Side-chain swaps in a nanobody directed at N-(5'-phosphoribosyl)anthranilate isomerase

The site considered here, on N-(5'-phosphoribosyl)anthranilate isomerase from Planctomycetota, poses a mixed chemical problem. It consists largely of loops, where prolines, glycines and hydrophobic side chains lie close to charged residues. A binder has to cover the nonpolar surface while compensating any polar group that it takes away from water.

The target sequence is: MFRIKICGVTQVDDALVVADAGADAIGLNFYKKSPRSISAETAATIVEALKERLLTVGVFVNHSPAEIATIVDRTGLGAVQLHGDEPDEMVADLPAGLPIIRAIRMGPEGLGPVAKRLAAAQKAGSEYAALLVDAAVKPAPGQATEYGGTGHTVDWAGVRSGRELLGSTPLILAGGLKPGNVAEALQATGADGVDTASGVETSPGVKDPDQVRRFVENARKGLDSGR

The starting binder is a nanobody of 123 residues: EVQLVESGGGLVQPGGSLTLSCAASGFTFENAILAWYRQAPGKKRELVAYILGDSFKYYMDSVKGRFTISRDNAKNSVYLQMNSLRAEDTAVYYCAKLPLRFYNYNNQDYVYWGQGTLVTVSS

Predicted starting complex, target first:
Amino acid sequence: MFRIKICGVTQVDDALVVADAGADAIGLNFYKKSPRSISAETAATIVEALKERLLTVGVFVNHSPAEIATIVDRTGLGAVQLHGDEPDEMVADLPAGLPIIRAIRMGPEGLGPVAKRLAAAQKAGSEYAALLVDAAVKPAPGQATEYGGTGHTVDWAGVRSGRELLGSTPLILAGGLKPGNVAEALQATGADGVDTASGVETSPGVKDPDQVRRFVENARKGLDSGR
Amino acid sequence: EVQLVESGGGLVQPGGSLTLSCAASGFTFENAILAWYRQAPGKKRELVAYILGDSFKYYMDSVKGRFTISRDNAKNSVYLQMNSLRAEDTAVYYCAKLPLRFYNYNNQDYVYWGQGTLVTVSS
């Protein structure tokens, strides 16, 4: 799977910055409540401009299988990330052969309960290309659930201690990663890859070229020297 | 220029095993999606398996559990291990480089092809 993903890309110039920096993938967000949300038309323009240089991952939050399939067909996305509360059974309703990344929001309970769920899902035929571990942020009373992009870090020791429970599926670490902490996060967790959105931005949805380059450089060094 | 060179085809008895190899050049191998297709006499070319990165593998239903796709980034090579071969596996097998954009595997636009290697399963 990819090892370095820059998520929440909203415009062609930023996608090209990410490609030039040597990342492996970008995330294109379709959740309308996100400040990084883009239209299918904008996503298609980004995909075309990249000229096959990067894997493009569509990020979805509780979209129906039909909505996801329509967007994939219109845009040419190379993979899909399920970042909401989607049941694992929904995988069977997505286009055959589509790589699917499952976001896991890790709370104080750690990875044990979700690992049990994913093992049962795999036995029932629901397979993911990668698992993305993100921070769980409990919404305040009367507030909607936030799905990613909050800047909160995950308990890295908790990820390390629970990693073997997730089996052989690649693990992508997300949540609060930035140029200054990504190498430490990789060492602490042993993750197979990393994802960042706000950690390399000047403002929501606008990438800072210098921070993108530093993030990719530090992440690549951490991944290449790991183990 | 993308080049894909298959080898390892041949005649094998039902129940036998065979390993196909594909040497690749002309592109960044580590980031590519590599695939095996096959074309039986009188039939359309069909996807057999693909590998994305070093771990995500997709197989058509009829070969799942019998065939294994793998890659060696150091050798720029992709492999298809075929076990428990059946007469219906007889086909020309093609190594392919797939686009990073998702497509219906029946839509073969932007696919780069090798020359093919013949596998015959016969007593």

All structures and outcomes described here are computed, and none has been measured. Residues are numbered sequentially along each chain, without an antibody numbering scheme. Each design is made from, and compared with, the best one so far, called the reference. The first reference is the starting nanobody, which meets the target through its CDR2 and CDR3 loops.

The first swap, S55M, replaces a CDR2 serine that rests against target Pro170. In terms of predicted binding, it is neither a gain nor a loss, and the reference stands. Met55 reaches target Phe2, Arg3 and Ile172 as well as Pro170, and binder Asp54 gains a salt bridge to target Arg3. Binder Phe102, however, loses target Val72, Pro95 and its backbone hydrogen bond to Leu77, so gains in one loop may be offset in the other.

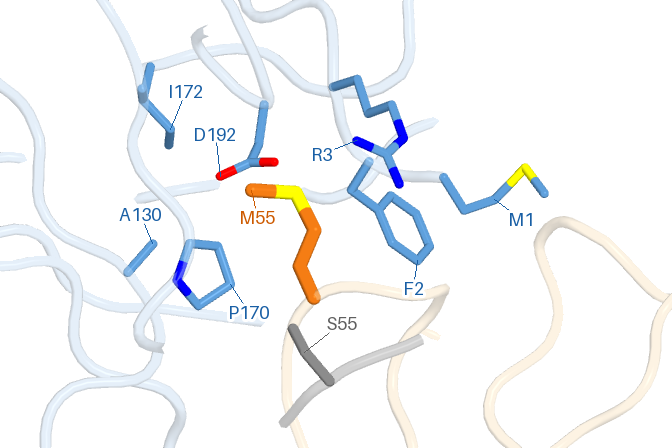
S55M is shown near target Phe2, Arg3, Pro170 and Ile172, with the old side chain gray, the new one orange and target residues blue. In every panel, a dashed line is a polar contact in that particular model; the discussion ignores those that don't recur across predictions.

F102N changes a CDR3 phenylalanine that lies against target Val72, Pro95, Gly97 and Leu98 and shares a backbone hydrogen bond with Leu77. Binding is predicted to weaken relative to the reference. Asn102 keeps target Val72 and the Leu77 bond and adds a backbone bond to Gly76, but gives up Pro95, Gly97 and Leu98. A small polar amide seems a poor substitute for a ring on this nonpolar patch.

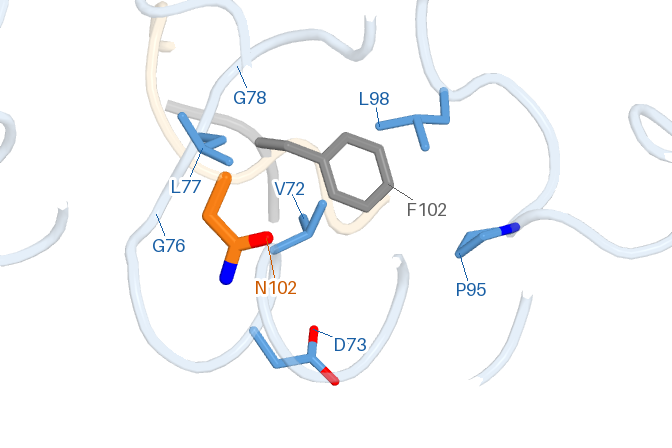
F102N is shown with target Val72, Gly76, Leu77, Pro95 and Leu98.

L52I exchanges a CDR2 leucine, in contact with target Met1 and Pro99, for its isomer. This design is expected to bind less well than the reference. Ile52 touches the same residues, while binder Phe102 loses contact with target Gly97. Branching nearer the backbone may disturb the fit, but the contacts offer little explanation.

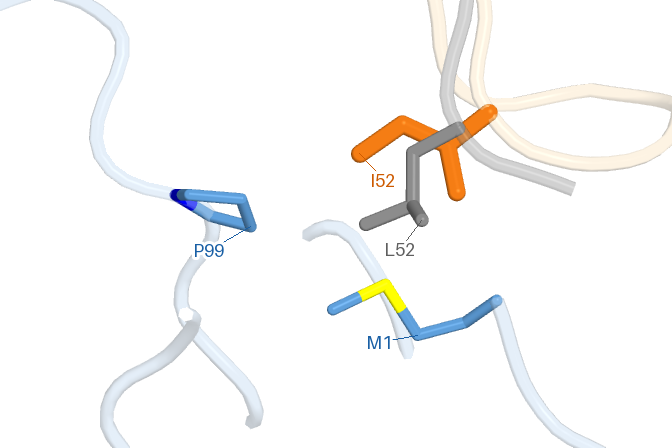
L52I is shown beside target Met1 and Pro99.

P99V alters the binder's own Pro99, a CDR3 residue that only grazes target Glu52. The prediction places it far below the reference. Val99 makes firmer contact with that glutamate, but the nanobody shifts on the target, and binder Tyr50 no longer lies against target Gly97. Proline restricts backbone rotation, so its value here may lie in shaping CDR3.

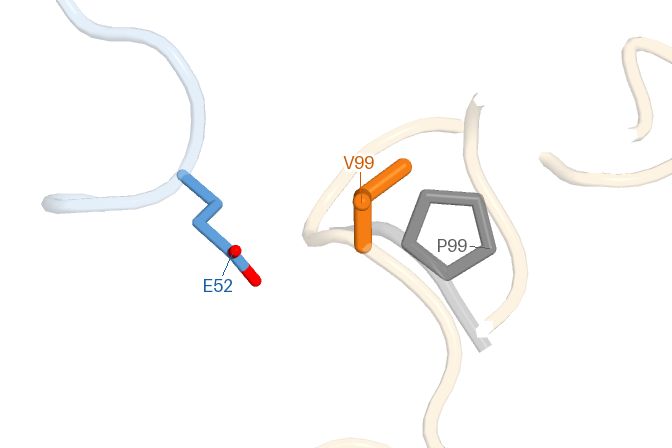
The binder swap P99V is shown beside target Glu52.

N31S shortens a CDR1 asparagine that has only marginal contact with target Asp24. For predicted binding, the swap makes no clear difference, and it is not kept. Ser31 has no persistent partner on the target, and binder Arg101 gains contact with target Glu52. Position 31 appears peripheral to the interface.

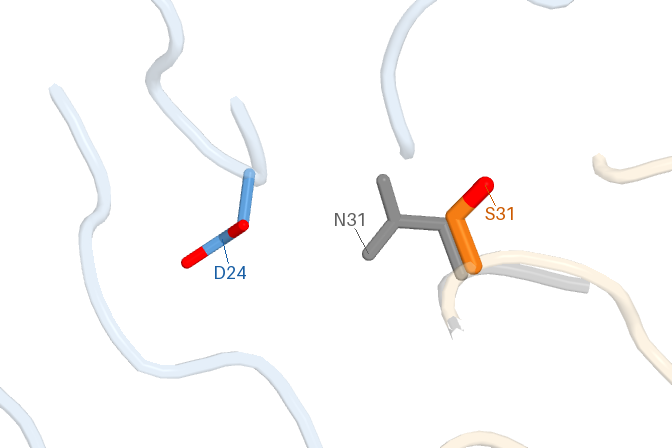
N31S is shown near target Asp24.

P99N puts a polar amide in place of binder Pro99, at the edge of target Glu52. Modelled binding is weaker than that of the reference. Asn99 settles against the glutamate and binder Lys97 forms a salt bridge to it, but the backbone hydrogen bond from binder Leu100 to the same residue disappears. As with valine, added contact does not help, which supports a structural role for the proline.

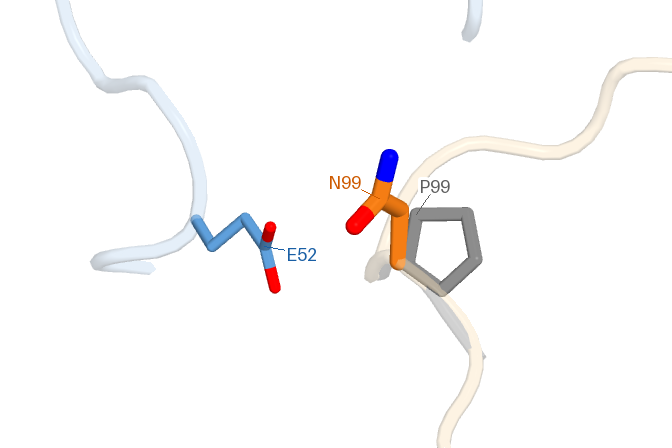
The binder swap P99N is shown with target Glu52.

Y50N and F56Y are made together in CDR2. Binder Tyr50 covers target Gly97 and hydrogen bonds to its backbone, while binder Phe56 rests on target Pro99 and Ala129. The pair is predicted to underperform the reference. Asn50 retains the hydrogen bond without the packing, and binder Phe102 also loses target Gly97. Tyr56 leaves target Pro99, touches Phe2, Ala129, Ala130 and Pro170, and bonds to the Phe2 backbone. Uncovering the target's Gly97 to Pro99 stretch may be the cost, although neither swap is isolated.

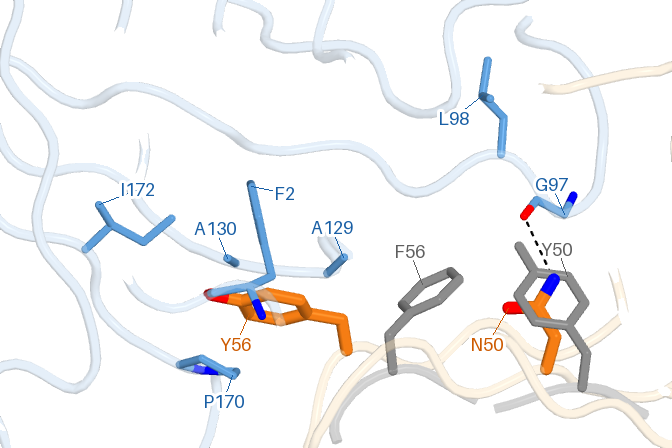
Y50N and F56Y are shown with target Phe2, Gly97, Ala129 and Pro170.

F102V puts a small branched hydrocarbon in place of the binder ring that spans target Val72, Pro95, Gly97 and Leu98. Computed binding falls below that of the reference. Val102 holds only target Val72 and the backbone bond to Leu77. Nonpolar character alone appears insufficient when the side chain cannot reach across the patch.

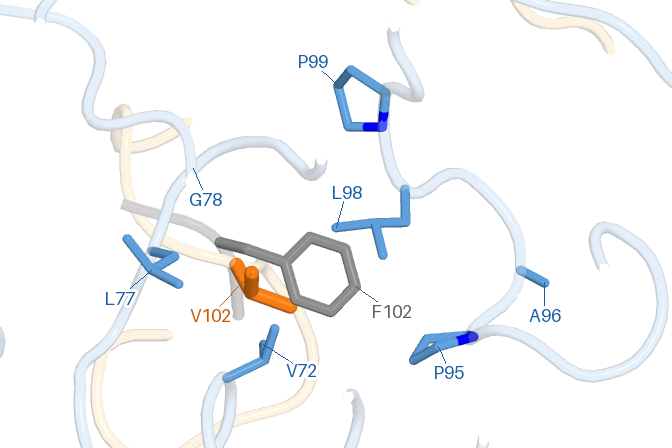
F102V is shown with target Val72, Leu77, Pro95 and Leu98.

L100R and F102W are combined in CDR3. Binder Leu100 touches target Glu52 and Leu54 and makes a backbone hydrogen bond to Glu52, while binder Phe102 occupies the patch around target Val72 and Leu98. In terms of predicted binding, this is a large step backward. The nanobody cannot be placed reliably, so no new contacts can be assigned. A charge beside target Leu54, an oversized ring at binder position 102, or both could be responsible.

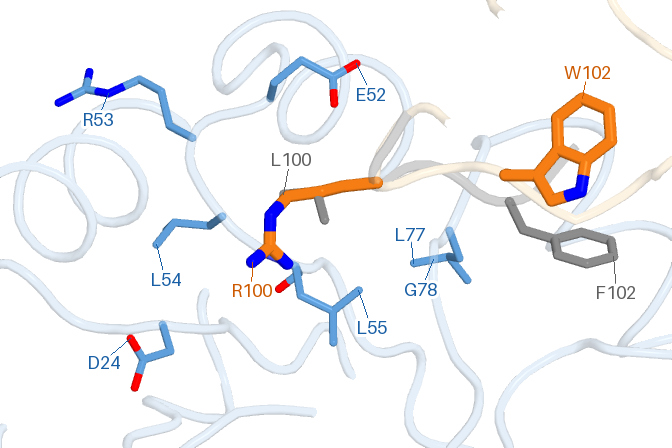
L100R and F102W are shown with target Glu52, Leu54 and Leu77.

The next design pairs L52I with F102W, changing the binder leucine on target Met1 and Pro99 and the phenylalanine on target Val72, Pro95, Gly97 and Leu98. Predicted binding is greatly weakened. Both new residues keep those partners, and Trp102 adds a backbone bond to target Gly76, so the contacts do not explain the result. Because L52I alone costs less, the tryptophan probably adds a penalty, perhaps through strain.

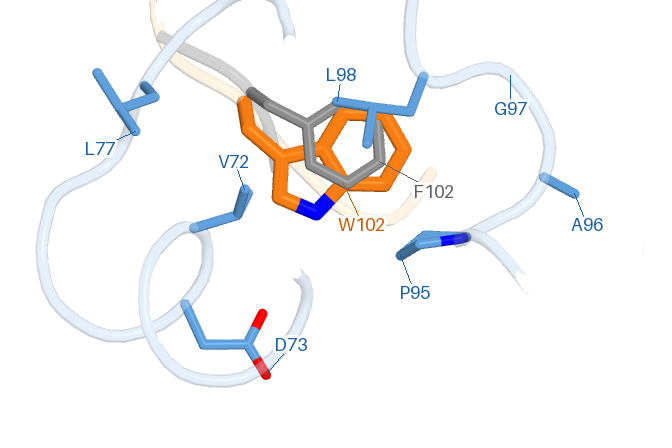
F102W is shown with target Val72, Pro95, Gly97 and Leu98.

Y50N and F56V replace the CDR2 rings that cover target Gly97, Pro99 and Ala129 with smaller side chains. This design is expected to bind far less well than the reference. No dependable arrangement of the complex emerges. The loss exceeds that of Y50N with F56Y, suggesting that a ring at binder position 56 matters, at least when Tyr50 is absent.

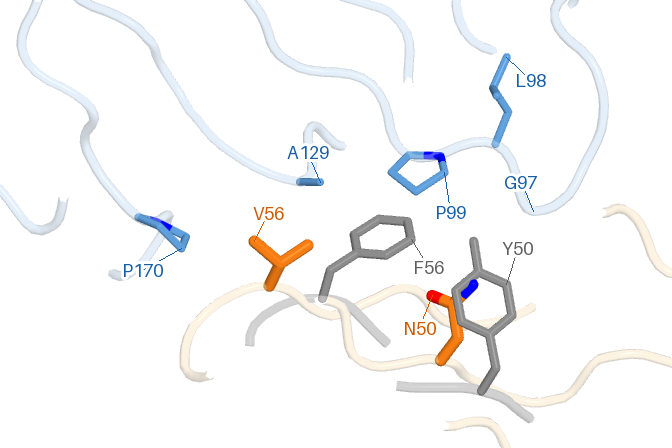
Y50N and F56V are shown with target Gly97, Pro99 and Ala129.

R101M and F102M place methionines side by side in CDR3. Binder Arg101 forms a salt bridge with target Glu48, bonds through its backbone to Glu52 and touches Gly76, while binder Phe102 covers the adjoining nonpolar patch. The calculation puts this design far below the reference, and its position on the target is too uncertain to describe. Losing a charge pair and a rigid ring together is a plausible cause, but their shares cannot be separated.

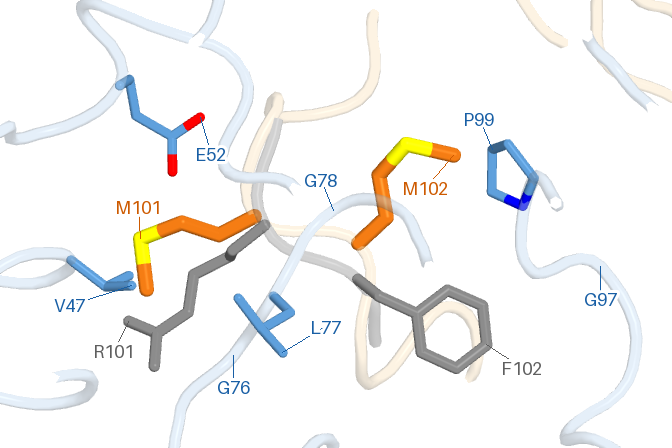
R101M and F102M are shown with target Val47, Glu52, Gly76 and Leu77.

F102A trims the binder ring lying on target Val72, Pro95, Gly97 and Leu98 to a methyl group. For modelled binding, this is a step back from the reference. Ala102 makes backbone bonds with target Gly76 and Leu77 but retains none of the packing, and binder Arg101 trades contact with target Gly76 for Glu52. Backbone bonds again seem unable to make up for the ring.

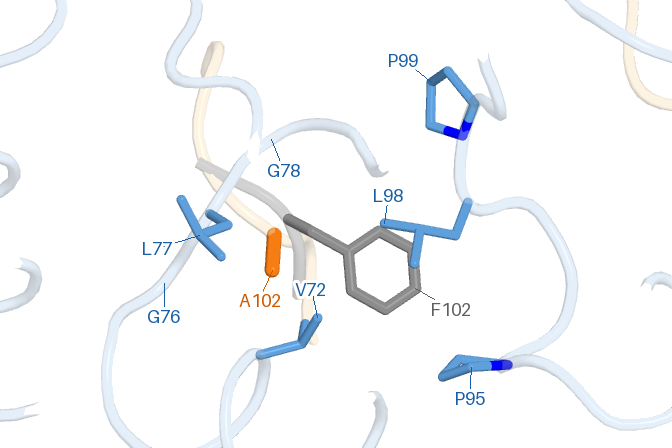
F102A is shown with target Val72, Gly76, Leu77 and Leu98.

S55F and N106Y introduce aromatic rings at binder Ser55, which touches target Pro170, and at CDR3 Asn106, which has no lasting target contact. Binding is predicted to improve, and this design becomes the reference, with both swaps carried forward. Phe55 lies on target Ala130 and Pro170, and binder Asp54 gains a salt bridge to target Arg3. Tyr106 has no stable partner in this model, so added nonpolar burial by Phe55 is an attractive explanation, though neither swap is tested alone. The same salt bridge appears with S55M and evidently does not guarantee a gain.

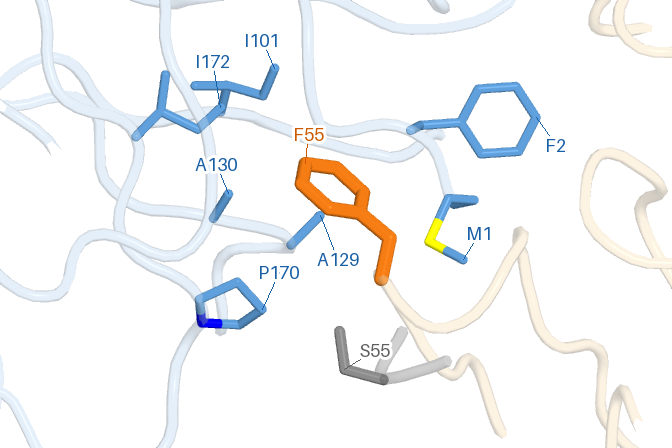
S55F is shown with target Phe2, Ala130 and Pro170.

R101G removes the binder side chain that, in the new reference, pairs with target Glu48 and lies along Val47, Glu52 and Gly76. The design is predicted to underperform that reference. Gly101 only brushes the surface, and binder Phe102 loses target Val72 and Pro95, while binder Tyr103 picks up target Pro95 and Leu98. The arginine probably supplies a complementary charge and helps position its neighbors, whereas glycine may loosen the loop.

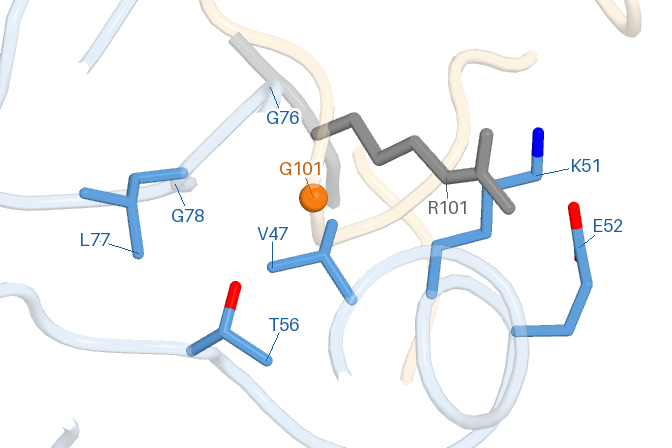
R101G is shown with target Val47, Glu52 and Gly76.

L100Y enlarges the CDR3 leucine that now contacts target Phe2, Glu52 and Leu54. Computed binding ranks above the reference, so the swap is kept and this design takes over that role. Tyr100 preserves those contacts and the backbone bond to target Glu52, and extends to Arg53 and Leu55. The broad, uncharged ring probably helps by covering more surface without disturbing the backbone anchor.

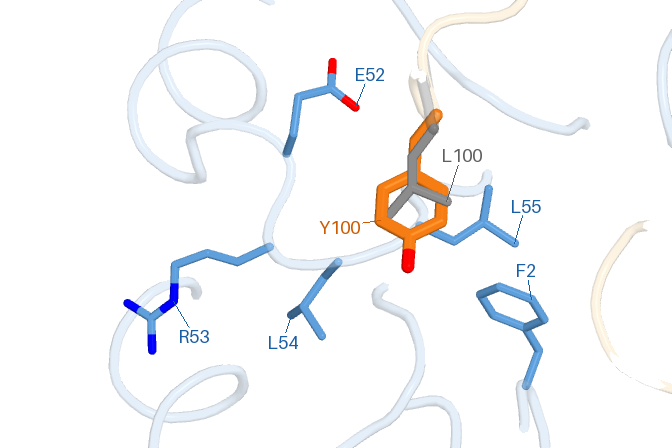
L100Y is shown with target Phe2, Glu52, Arg53, Leu54 and Leu55.

F56W and F102Y enlarge a ring in each loop. Binder Phe56 rests on target Pro99 and Ala129, and binder Phe102 now touches target Val72, Gly78, Pro95, Gly97, Leu98 and Pro99. In terms of predicted binding, the pair is a large step backward. Trp56 adds target Tyr128, while Tyr102 touches target Ala96 and bonds to its backbone but loses Gly78, Gly97 and Pro99. Binder Tyr58 and Tyr106 lose, respectively, their packing and hydrogen bond with target Ala96, and binder Tyr103 moves from target Val72 to Gly76. The added hydroxyl may displace the ring and its neighbors, although Trp56 could also contribute.

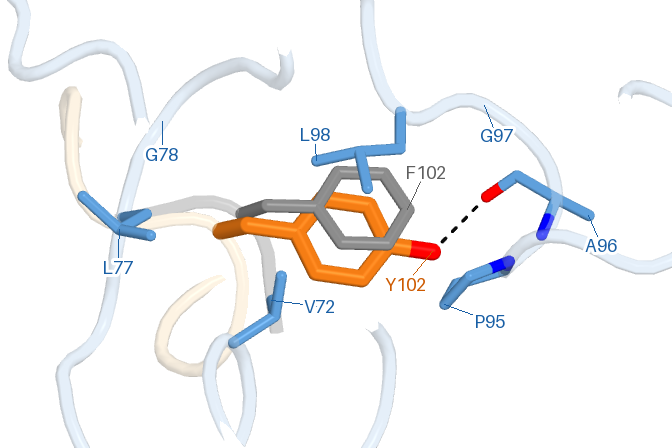
F102Y is shown with target Val72, Pro95, Ala96 and Leu98.

The best design overall carries S55F, L100Y and N106Y. It is predicted to bind far better than the starting nanobody, and its interface is modelled with confidence.

Its sequence is: EVQLVESGGGLVQPGGSLTLSCAASGFTFENAILAWYRQAPGKKRELVAYILGDFFKYYMDSVKGRFTISRDNAKNSVYLQMNSLRAEDTAVYYCAKLPYRFYNYYNQDYVYWGQGTLVTVSS

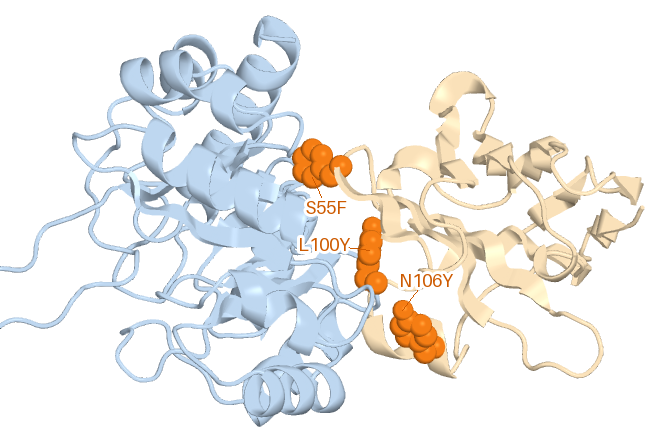
The whole final complex is shown with the target pale blue, the binder pale orange and the side chains that differ from the start as orange spheres.

Against this target, the predictions favor an interface built around binder positions 100 to 102. Tyrosine is preferred to leucine at 100, where it covers target Phe2 and Glu52 through Leu55. Position 101 suits a long, positive arginine, which in the best design pairs with target Glu48 and Glu52. Position 102 suits phenylalanine, with its ring between target Val72 and the Pro95 to Pro99 loop and its backbone bonded to target Leu77. Binder Pro99 appears to shape this segment, and binder Tyr103 and Tyr106 add hydrogen bonds to the backbones of target Ala69 and Ala96, respectively.

In CDR2, the favored binder keeps Tyr50, Leu52, Phe56 and Tyr58 over the target's Ala96 to Pro99 stretch, with binder Asp54 facing target Arg3. Binder Phe55 extends this surface toward target Pro170, though its predicted benefit is seen only together with Tyr106. The predictions argue against replacing binder Pro99, stripping away Arg101, using isoleucine at 52 or shrinking the rings at 50 and 56 together. At 102, smaller side chains are disfavored, and methionine, tyrosine and tryptophan, tried only alongside other swaps, all accompany large predicted losses. Extra contacts appear to help chiefly when the existing packing and loop shape are preserved.